Engineer: The target is a STAS domain protein from Amycolatopsis: MTTIVFDTLTCTWTTPEEQTALLRLDGDLDHSCSAEFAELIATRLAATPGLRTLRLDCGALGRCDTSGLSALLMTRRHTEAAGVVLRLDNRGAALERLLGVTGTRYYLTGEAAADRERRDT

The starting antibody Fv, numbered sequentially along each chain, is: VH: QVQLVQSGAEVKKPGSSVKVSCKASGYDFDLDAIHWVRQAPGQGLEWMGVIAIGDGLTDYNQRFKGRVTITADESTSTAYMELSSLRSEDTAVYYCARADFELLYLEYWGQGTLVTVSS VL: DIVMTQTPLSLSVTPGQPASISCRSSRSVDDLYGFIILHWYLQKPGQSPQLLIYKISNRAIGVPDRFSGSGSGTDFTLKISRVEAEDVGVYYCSQRYLLKSTFGQGTKLEIK

Predicted complex (target, then binder):
Amino acid sequence: MTTIVFDTLTCTWTTPEEQTALLRLDGDLDHSCSAEFAELIATRLAATPGLRTLRLDCGALGRCDTSGLSALLMTRRHTEAAGVVLRLDNRGAALERLLGVTGTRYYLTGEAAADRERRDT
Amino acid sequence: QVQLVQSGAEVKKPGSSVKVSCKASGYDFDLDAIHWVRQAPGQGLEWMGVIAIGDGLTDYNQRFKGRVTITADESTSTAYMELSSLRSEDTAVYYCARADFELLYLEYWGQGTLVTVSS
Amino acid sequence: DIVMTQTPLSLSVTPGQPASISCRSSRSVDDLYGFIILHWYLQKPGQSPQLLIYKISNRAIGVPDRFSGSGSGTDFTLKISRVEAEDVGVYYCSQRYLLKSTFGQGTKLEIK
Repeated sequence: MTTIVFDTLTCTWTTPEEQTALLRLDGDLDHSCSAEFAELIATRLAATPGLRTLRLDCGALGRCDTSGLSALLMTRRHTEAAGVVLRLDNRGAALERLLGVTGTRYYLTGEAAADRERRDT
Repeated sequence: QVQLVQSGAEVKKPGSSVKVSCKASGYDFDLDAIHWVRQAPGQGLEWMGVIAIGDGLTDYNQRFKGRVTITADESTSTAYMELSSLRSEDTAVYYCARADFELLYLEYWGQGTLVTVSS
Repeated sequence: DIVMTQTPLSLSVTPGQPASISCRSSRSVDDLYGFIILHWYLQKPGQSPQLLIYKISNRAIGVPDRFSGSGSGTDFTLKISRVEAEDVGVYYCSQRYLLKSTFGQGTKLEIK
């Protein structure tokens, strides 16, 4: 278990299963920490060859602005380059809305929004 | 269906402020984003900014350098755009627009609000 | 921020002839940090803008198949295979990145 503290965000890295890492996000992912967060992911992926899945636990995630979202997009690029499946677990309503209005939900989660594609009826 | 209805035309003096409203109906206001776009007479479209309603998260065109403030009132399903320190070149039709949910193009547009800035 | 540059800024076309409008983005749609989405709008005289092409090449509902969009990287093209009188108006390319959007300068299409 490794805990990394940024200005507004605390991250806890664990390995609950072989080839799976879990990163718990507690606090705000915003402009104050987004660059450092993306660097953390890159560093941990490089140090963990053979990893197959990275799960971000968003259950305690507070505010995420567009800088924070850019860091999540970068995370997806890093995991893709490393051959690692990215999951965003326990997404709250605020994050779901941000993913929707930015059109990034499918790219980041693999979940289609077909049941929400036409809401103006 | 989906409608965006804007406040009426305004005539303003240089140096003053204007606040244009955009009332939404026919969809879940707090699940979406409202964009503001202006068009000066005979000119092209100029994006001004956006508010993601549920989070209150905003983003702006840097050309306005903090003169634009976009807000929303979820209880009345109304978005607002305030432009301060008005100049004659701010004379334009101001549109609000709603992005399509997953495709992110500006699908529904308000009728436009003419703001005239003159002494 | 991303700048969209359209050429030409004006077209005069004989009915039945093809037309082509180019749009260049200051940032590639393949950039590492970007989920950049490119659209085309048509603003007919006296009307609000309306969607024509979304995500580079997909025609909006009701748009005739004589309209097509293509491109990649920084360079995008809208083509009209046979211009008709109802195609007059101003064509805008637009990009969207997260919450931000920008428009090209517009290309005015007129019938010769």

Analyst: All the structures and binding changes here are computed predictions, not experimental observations.

Engineer: What happens with VH F101R and VL L99I?

Analyst: This mutant is predicted to diminish binding. In the parent sequence, VH Phe101 in CDR-H3 rests against target Arg116, and VL Leu99 in CDR-L3 meets target Thr66 and Thr102. The mutant's placement is too uncertain to explain the loss, and neither edit is kept.

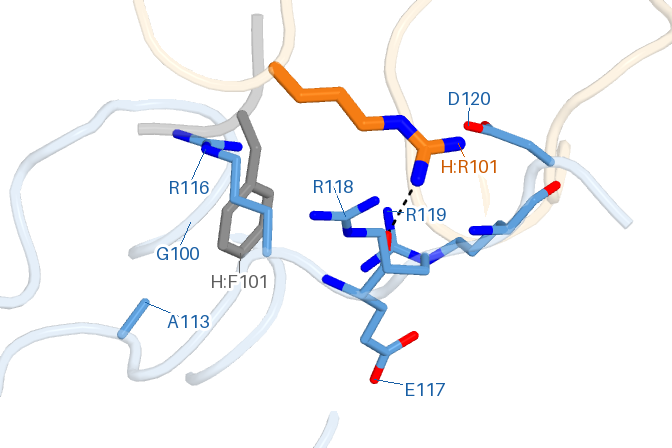
VH F101R near target Arg116 and Arg118, with the old side chain gray, the new one orange and target residues blue. Only one of the repeated predictions is pictured each time, with dashes for its possible hydrogen bonds; some don't hold up in repeat predictions, and the text doesn't count them.

Engineer: How about VH A99Q with VL G34E?

Analyst: The pair is predicted to boost binding and joins the parent sequence. Neither original residue has a lasting target contact. Now VH Gln99 in CDR-H3 hydrogen-bonds to the backbone of target Val101, while VL Glu34 in CDR-L1 lies against target Tyr107. Longer side chains seem to bridge gaps, though either edit could account for the gain.

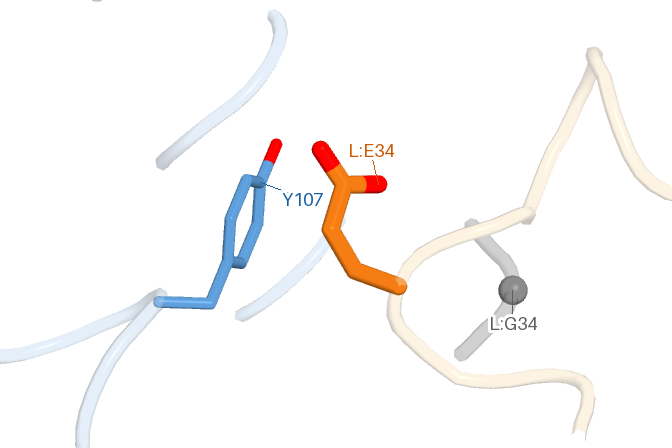
VL G34E beside target Tyr107, with the old binder overlaid on the new pose.

Engineer: And VH A52I with VL R96K?

Analyst: These are predicted to boost binding, so both carry forward. In CDR-H2, VH Ala52 only grazes target Val101, whereas isoleucine fits against target Arg97, Leu98 and Val101. VL Lys96 loses arginine's hydrogen bond to the target Val101 backbone. Added hydrophobic contact, including VL Leu99 reaching target Leu98, plausibly outweighs that loss.

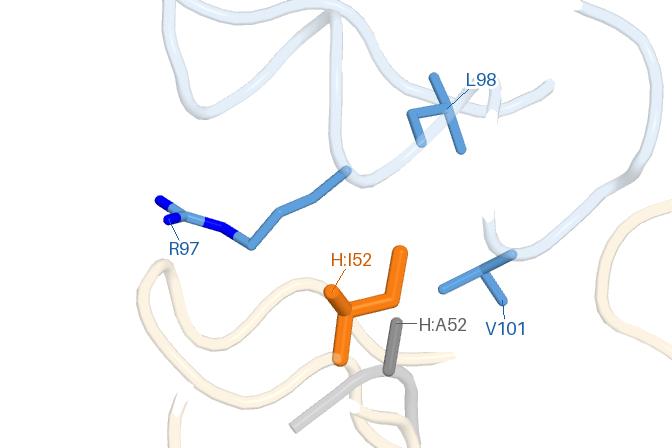
VH A52I with target Arg97, Leu98 and Val101.

Engineer: What do VH F101L and VL L98V do?

Analyst: They are predicted to diminish binding and are dropped. VH Phe101 lies against target Arg116 and Arg118, while leucine merely brushes target Gly100 and Val101. Valine at VL 98 in CDR-L3 still meets target Thr102, but may fill the space less well. The two effects cannot be separated.

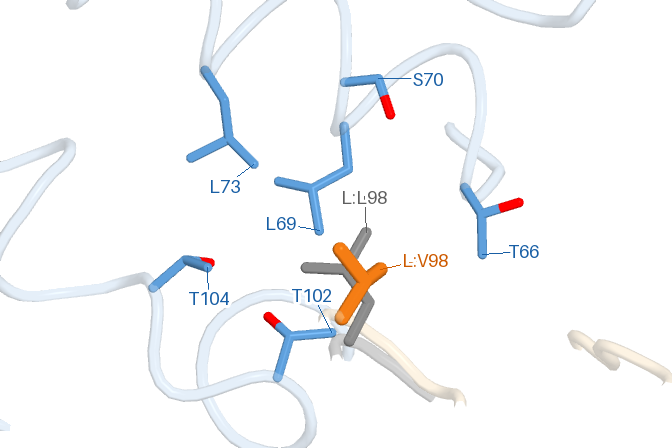
VL L98V among target Thr66, Leu69 and Thr102.

Engineer: Suppose we take VL L98D/L99I?

Analyst: That is predicted to diminish binding sharply, so the parent sequence stays. VL Asp98 loosens leucine's contact with target Thr102. VL Leu99 touches target Thr66, Leu98, Val101 and Thr102, but isoleucine retains only Thr66. CDR-H2 loses contacts too, and new ones elsewhere do not compensate. A charge and a differently branched side chain probably fit this largely nonpolar patch poorly.

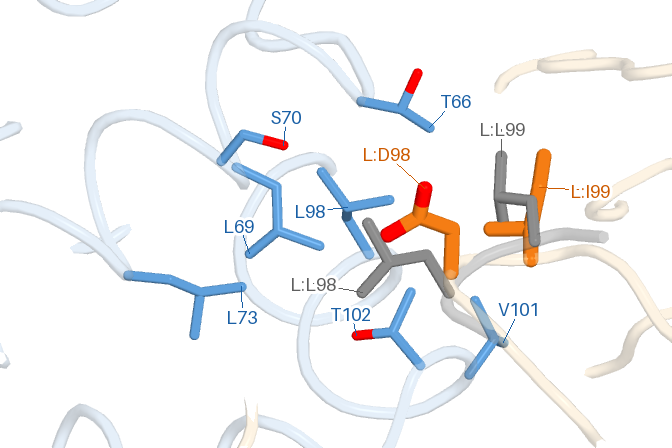
VL L98D/L99I with target Thr66, Leu69, Leu98, Val101 and Thr102.

Engineer: What about VH I53L/D55K in CDR-H2?

Analyst: This combination is predicted to diminish binding and is set aside. VH Leu53 gains a backbone hydrogen bond to target Arg97, which isoleucine only skims. However, VH Lys55 keeps just the contact with target Ala94, losing aspartate's salt bridge to Arg97, and the pose shifts. Reversing the charge beside an arginine is a likely cost.

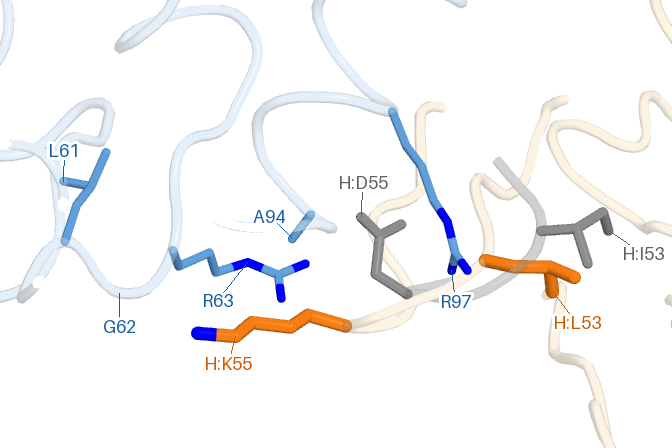
VH I53L/D55K near target Ala94 and Arg97.

Engineer: How does VH D30S/F101I fare?

Analyst: It is predicted to leave binding about level, and the parent sequence stands. VH Ser30 in CDR-H1 gives up a faint touch on target Arg97. VH Ile101 leaves target Arg116 and Arg118 and grazes Gly100 as the pose moves. Phenylalanine's contacts may therefore be dispensable.

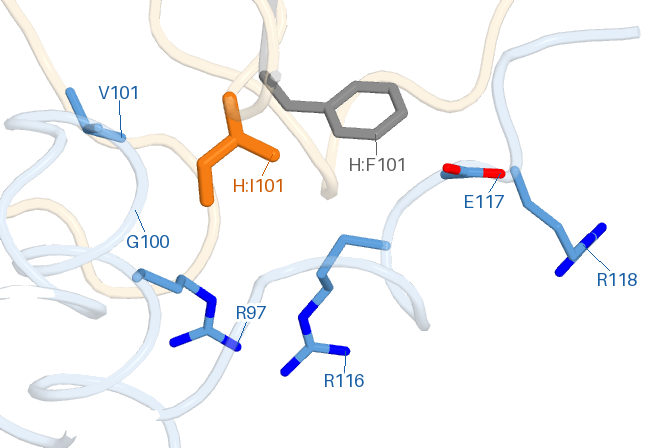
VH F101I with target Gly100, Arg116 and Arg118.

Engineer: And VH E102K with VL F35I?

Analyst: Binding is predicted to stay much the same, and neither is adopted. VH 102 goes from no stable contact to brushing target Asp115. Isoleucine at VL 35 in CDR-L1 preserves phenylalanine's contacts with target Leu73, Thr104 and Tyr107, suggesting that an aromatic ring is optional there.

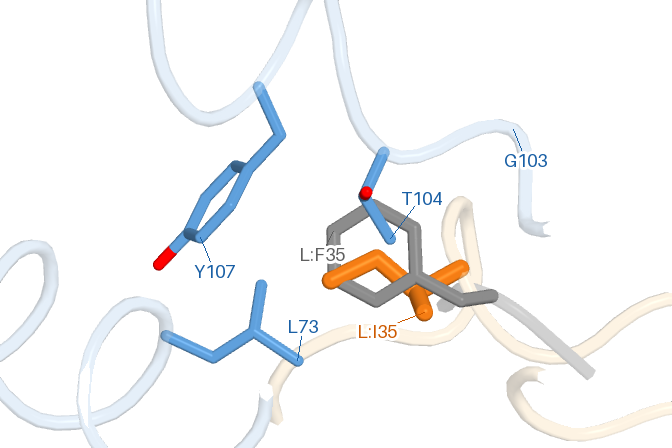
VL F35I with target Leu73, Thr104 and Tyr107.

Engineer: What comes of VH D55N/Y108N?

Analyst: Little change in binding is predicted, so the parent sequence remains. VH Asn55 trades the salt bridge with target Arg97 for a hydrogen bond to the backbone of target Ala94. VH Asn108 loses tyrosine's hydrogen bond to target Asp120. The pose shifts and VH Leu104 meets target Gly103, so gains may offset losses.

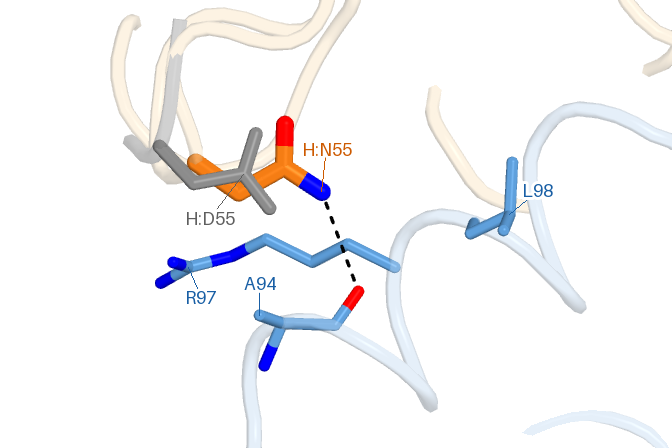
VH D55N near target Ala94 and Arg97.

Engineer: What about VH G54A/F101N?

Analyst: This mutant is predicted to boost binding and becomes the parent sequence. VH Ala54 in CDR-H2 settles against target Arg97, which glycine hardly reaches. VH Asn101 exchanges the contacts with target Arg116 and Arg118 for a light touch on Gly100. The added methyl group offers a plausible explanation, but its effect is not isolated.

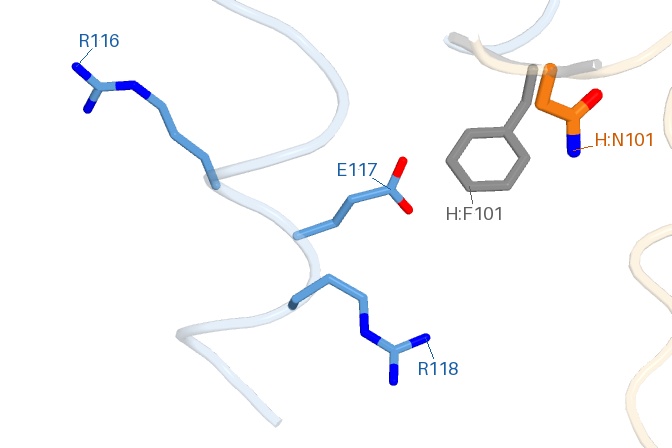
VH F101N with target Arg116, Glu117 and Arg118.

Engineer: How about VH L104G with VL Y33V?

Analyst: They are predicted to make little difference to binding and are not kept. VH Leu104 only skims target Gly100 through Gly103, and VL Tyr33 only skims target Arg77. Both contacts vanish and the pose shifts. A new salt bridge from VH Glu102 to target Arg105 may compensate.

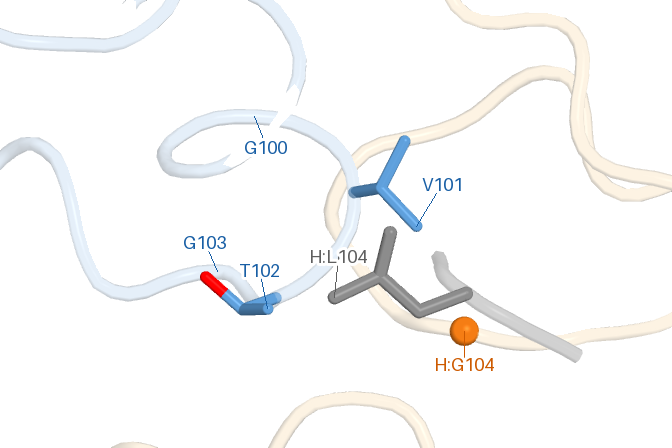
VH L104G beside target Gly100 through Gly103.

Engineer: And VH N101T with VL I36N?

Analyst: Predicted binding holds roughly steady, leaving the parent sequence in place. VH Thr101 loses asparagine's slight touch on target Gly100, and neither residue at VL 36 reliably reaches the target. VL Leu98 slips off target Thr66 without an evident net cost.

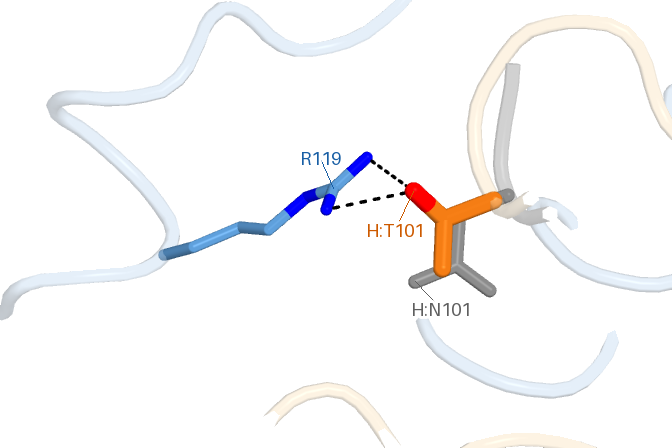
VH N101T with target Arg119.

Engineer: What happens with VH D55N and VL F35L?

Analyst: Together they are predicted to diminish binding, and both are discarded. VH Asn55 loses the salt bridge to target Arg97 and hardly reaches Ala94. VL Leu35 keeps target Thr104 and Tyr107 and adds Leu73, while VL Leu98 leaves target Thr66. The earlier mutant with VH D55N is neutral, but it has a replacement hydrogen bond whose absence may matter here.

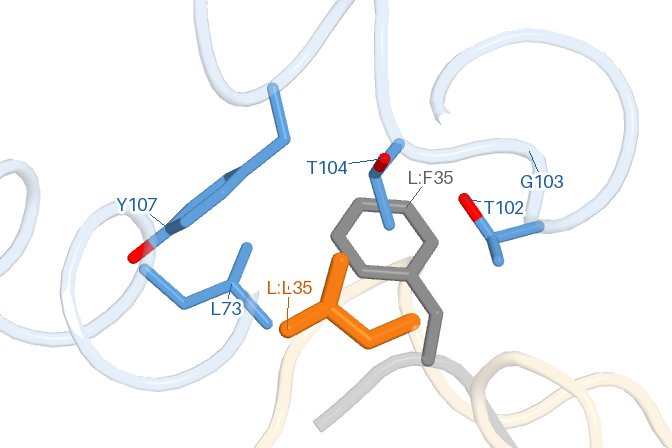
VL F35L with target Leu73, Thr104 and Tyr107.

Engineer: What of VH L103Q with VL Y33L?

Analyst: Binding is predicted to be essentially unchanged, so neither carries forward. VH 103 has no lasting target contact before or after, and VL Leu33 loses only tyrosine's glancing contact with target Arg77. Both positions appear peripheral.

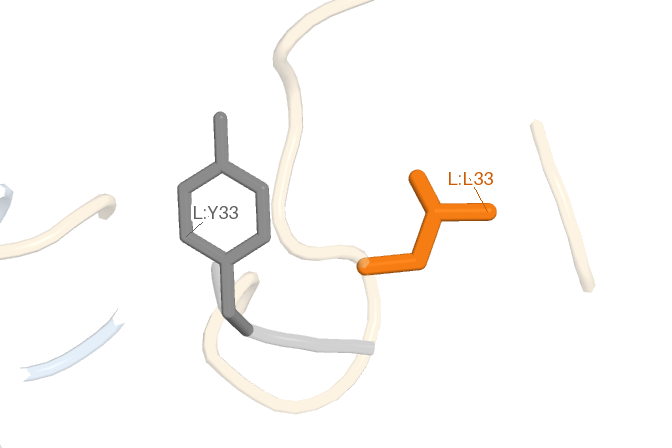
VL Y33L with the old binder overlaid on the new pose and no target residue near enough to draw.

Engineer: And VH L104R with VL L98Q?

Analyst: The pair is predicted to diminish binding and is left out. VH Arg104 turns a loose contact into a closer fit against target Thr102 and Gly103, hydrogen-bonding to the Thr102 backbone. VL Gln98 leaves target Thr66 and Thr102 for Leu69 and a hydrogen bond to Ser70. The pose shifts, and VH Ala33 loses target Val101. The new hydrogen bonds apparently cannot repay the lost nonpolar contact.

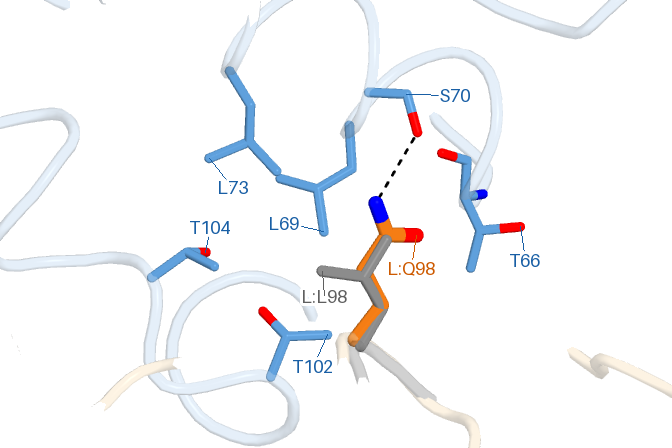
VL L98Q among target Thr66, Leu69, Ser70 and Thr102.

Engineer: How about VH N101R with VL Y33L?

Analyst: These are predicted to leave binding about where it is, and the parent sequence stays. VL Leu33 again loses the faint contact with target Arg77. VH Arg101 trades a brush with target Gly100 for a spot near the like charges of Arg116 and Arg118. The contacts do not explain why this is tolerated.

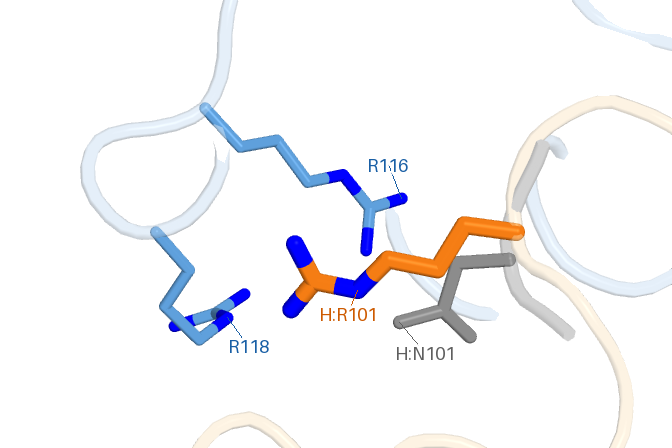
VH N101R near target Arg116 and Arg118.

Engineer: Which design comes out best overall?

Analyst: The one with VH A52I/G54A/A99Q/F101N and VL G34E/R96K. It is predicted to boost binding greatly over the start, and its interface is modelled with confidence. Its sequence is: VH: QVQLVQSGAEVKKPGSSVKVSCKASGYDFDLDAIHWVRQAPGQGLEWMGVIIIADGLTDYNQRFKGRVTITADESTSTAYMELSSLRSEDTAVYYCARQDNELLYLEYWGQGTLVTVSS VL: DIVMTQTPLSLSVTPGQPASISCRSSRSVDDLYEFIILHWYLQKPGQSPQLLIYKISNRAIGVPDRFSGSGSGTDFTLKISRVEAEDVGVYYCSQKYLLKSTFGQGTKLEIK

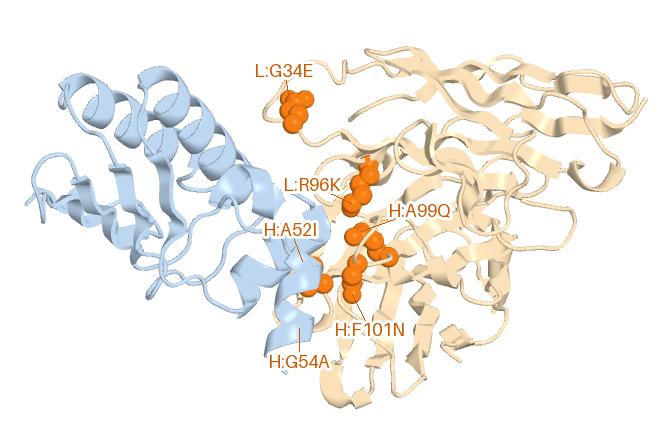
The whole final complex, with the target pale blue, the binder pale orange and side chains that differ from the start as orange spheres.

Engineer: So what does this target want from a binder?

Analyst: The predictions favor nonpolar cover for target Thr66, Leu98, Val101 and Thr102, supplied by VH Ala33, Ile52 and Leu57 and VL Leu98 and Leu99. They also favor VH Gln99 hydrogen-bonding to the target Val101 backbone, a small VH Ala54 and an acidic VH Asp55 at target Arg97, and a hydrophobic side chain at VL 35 against target Thr104 and Tyr107. VH 101 and VL 33 appear more forgiving.

They argue against a positive charge at VH 55 and against replacing either CDR-L3 leucine, especially VL L98D/L99I together. Since every mutant carries two edits, these preferences for individual positions remain inferences.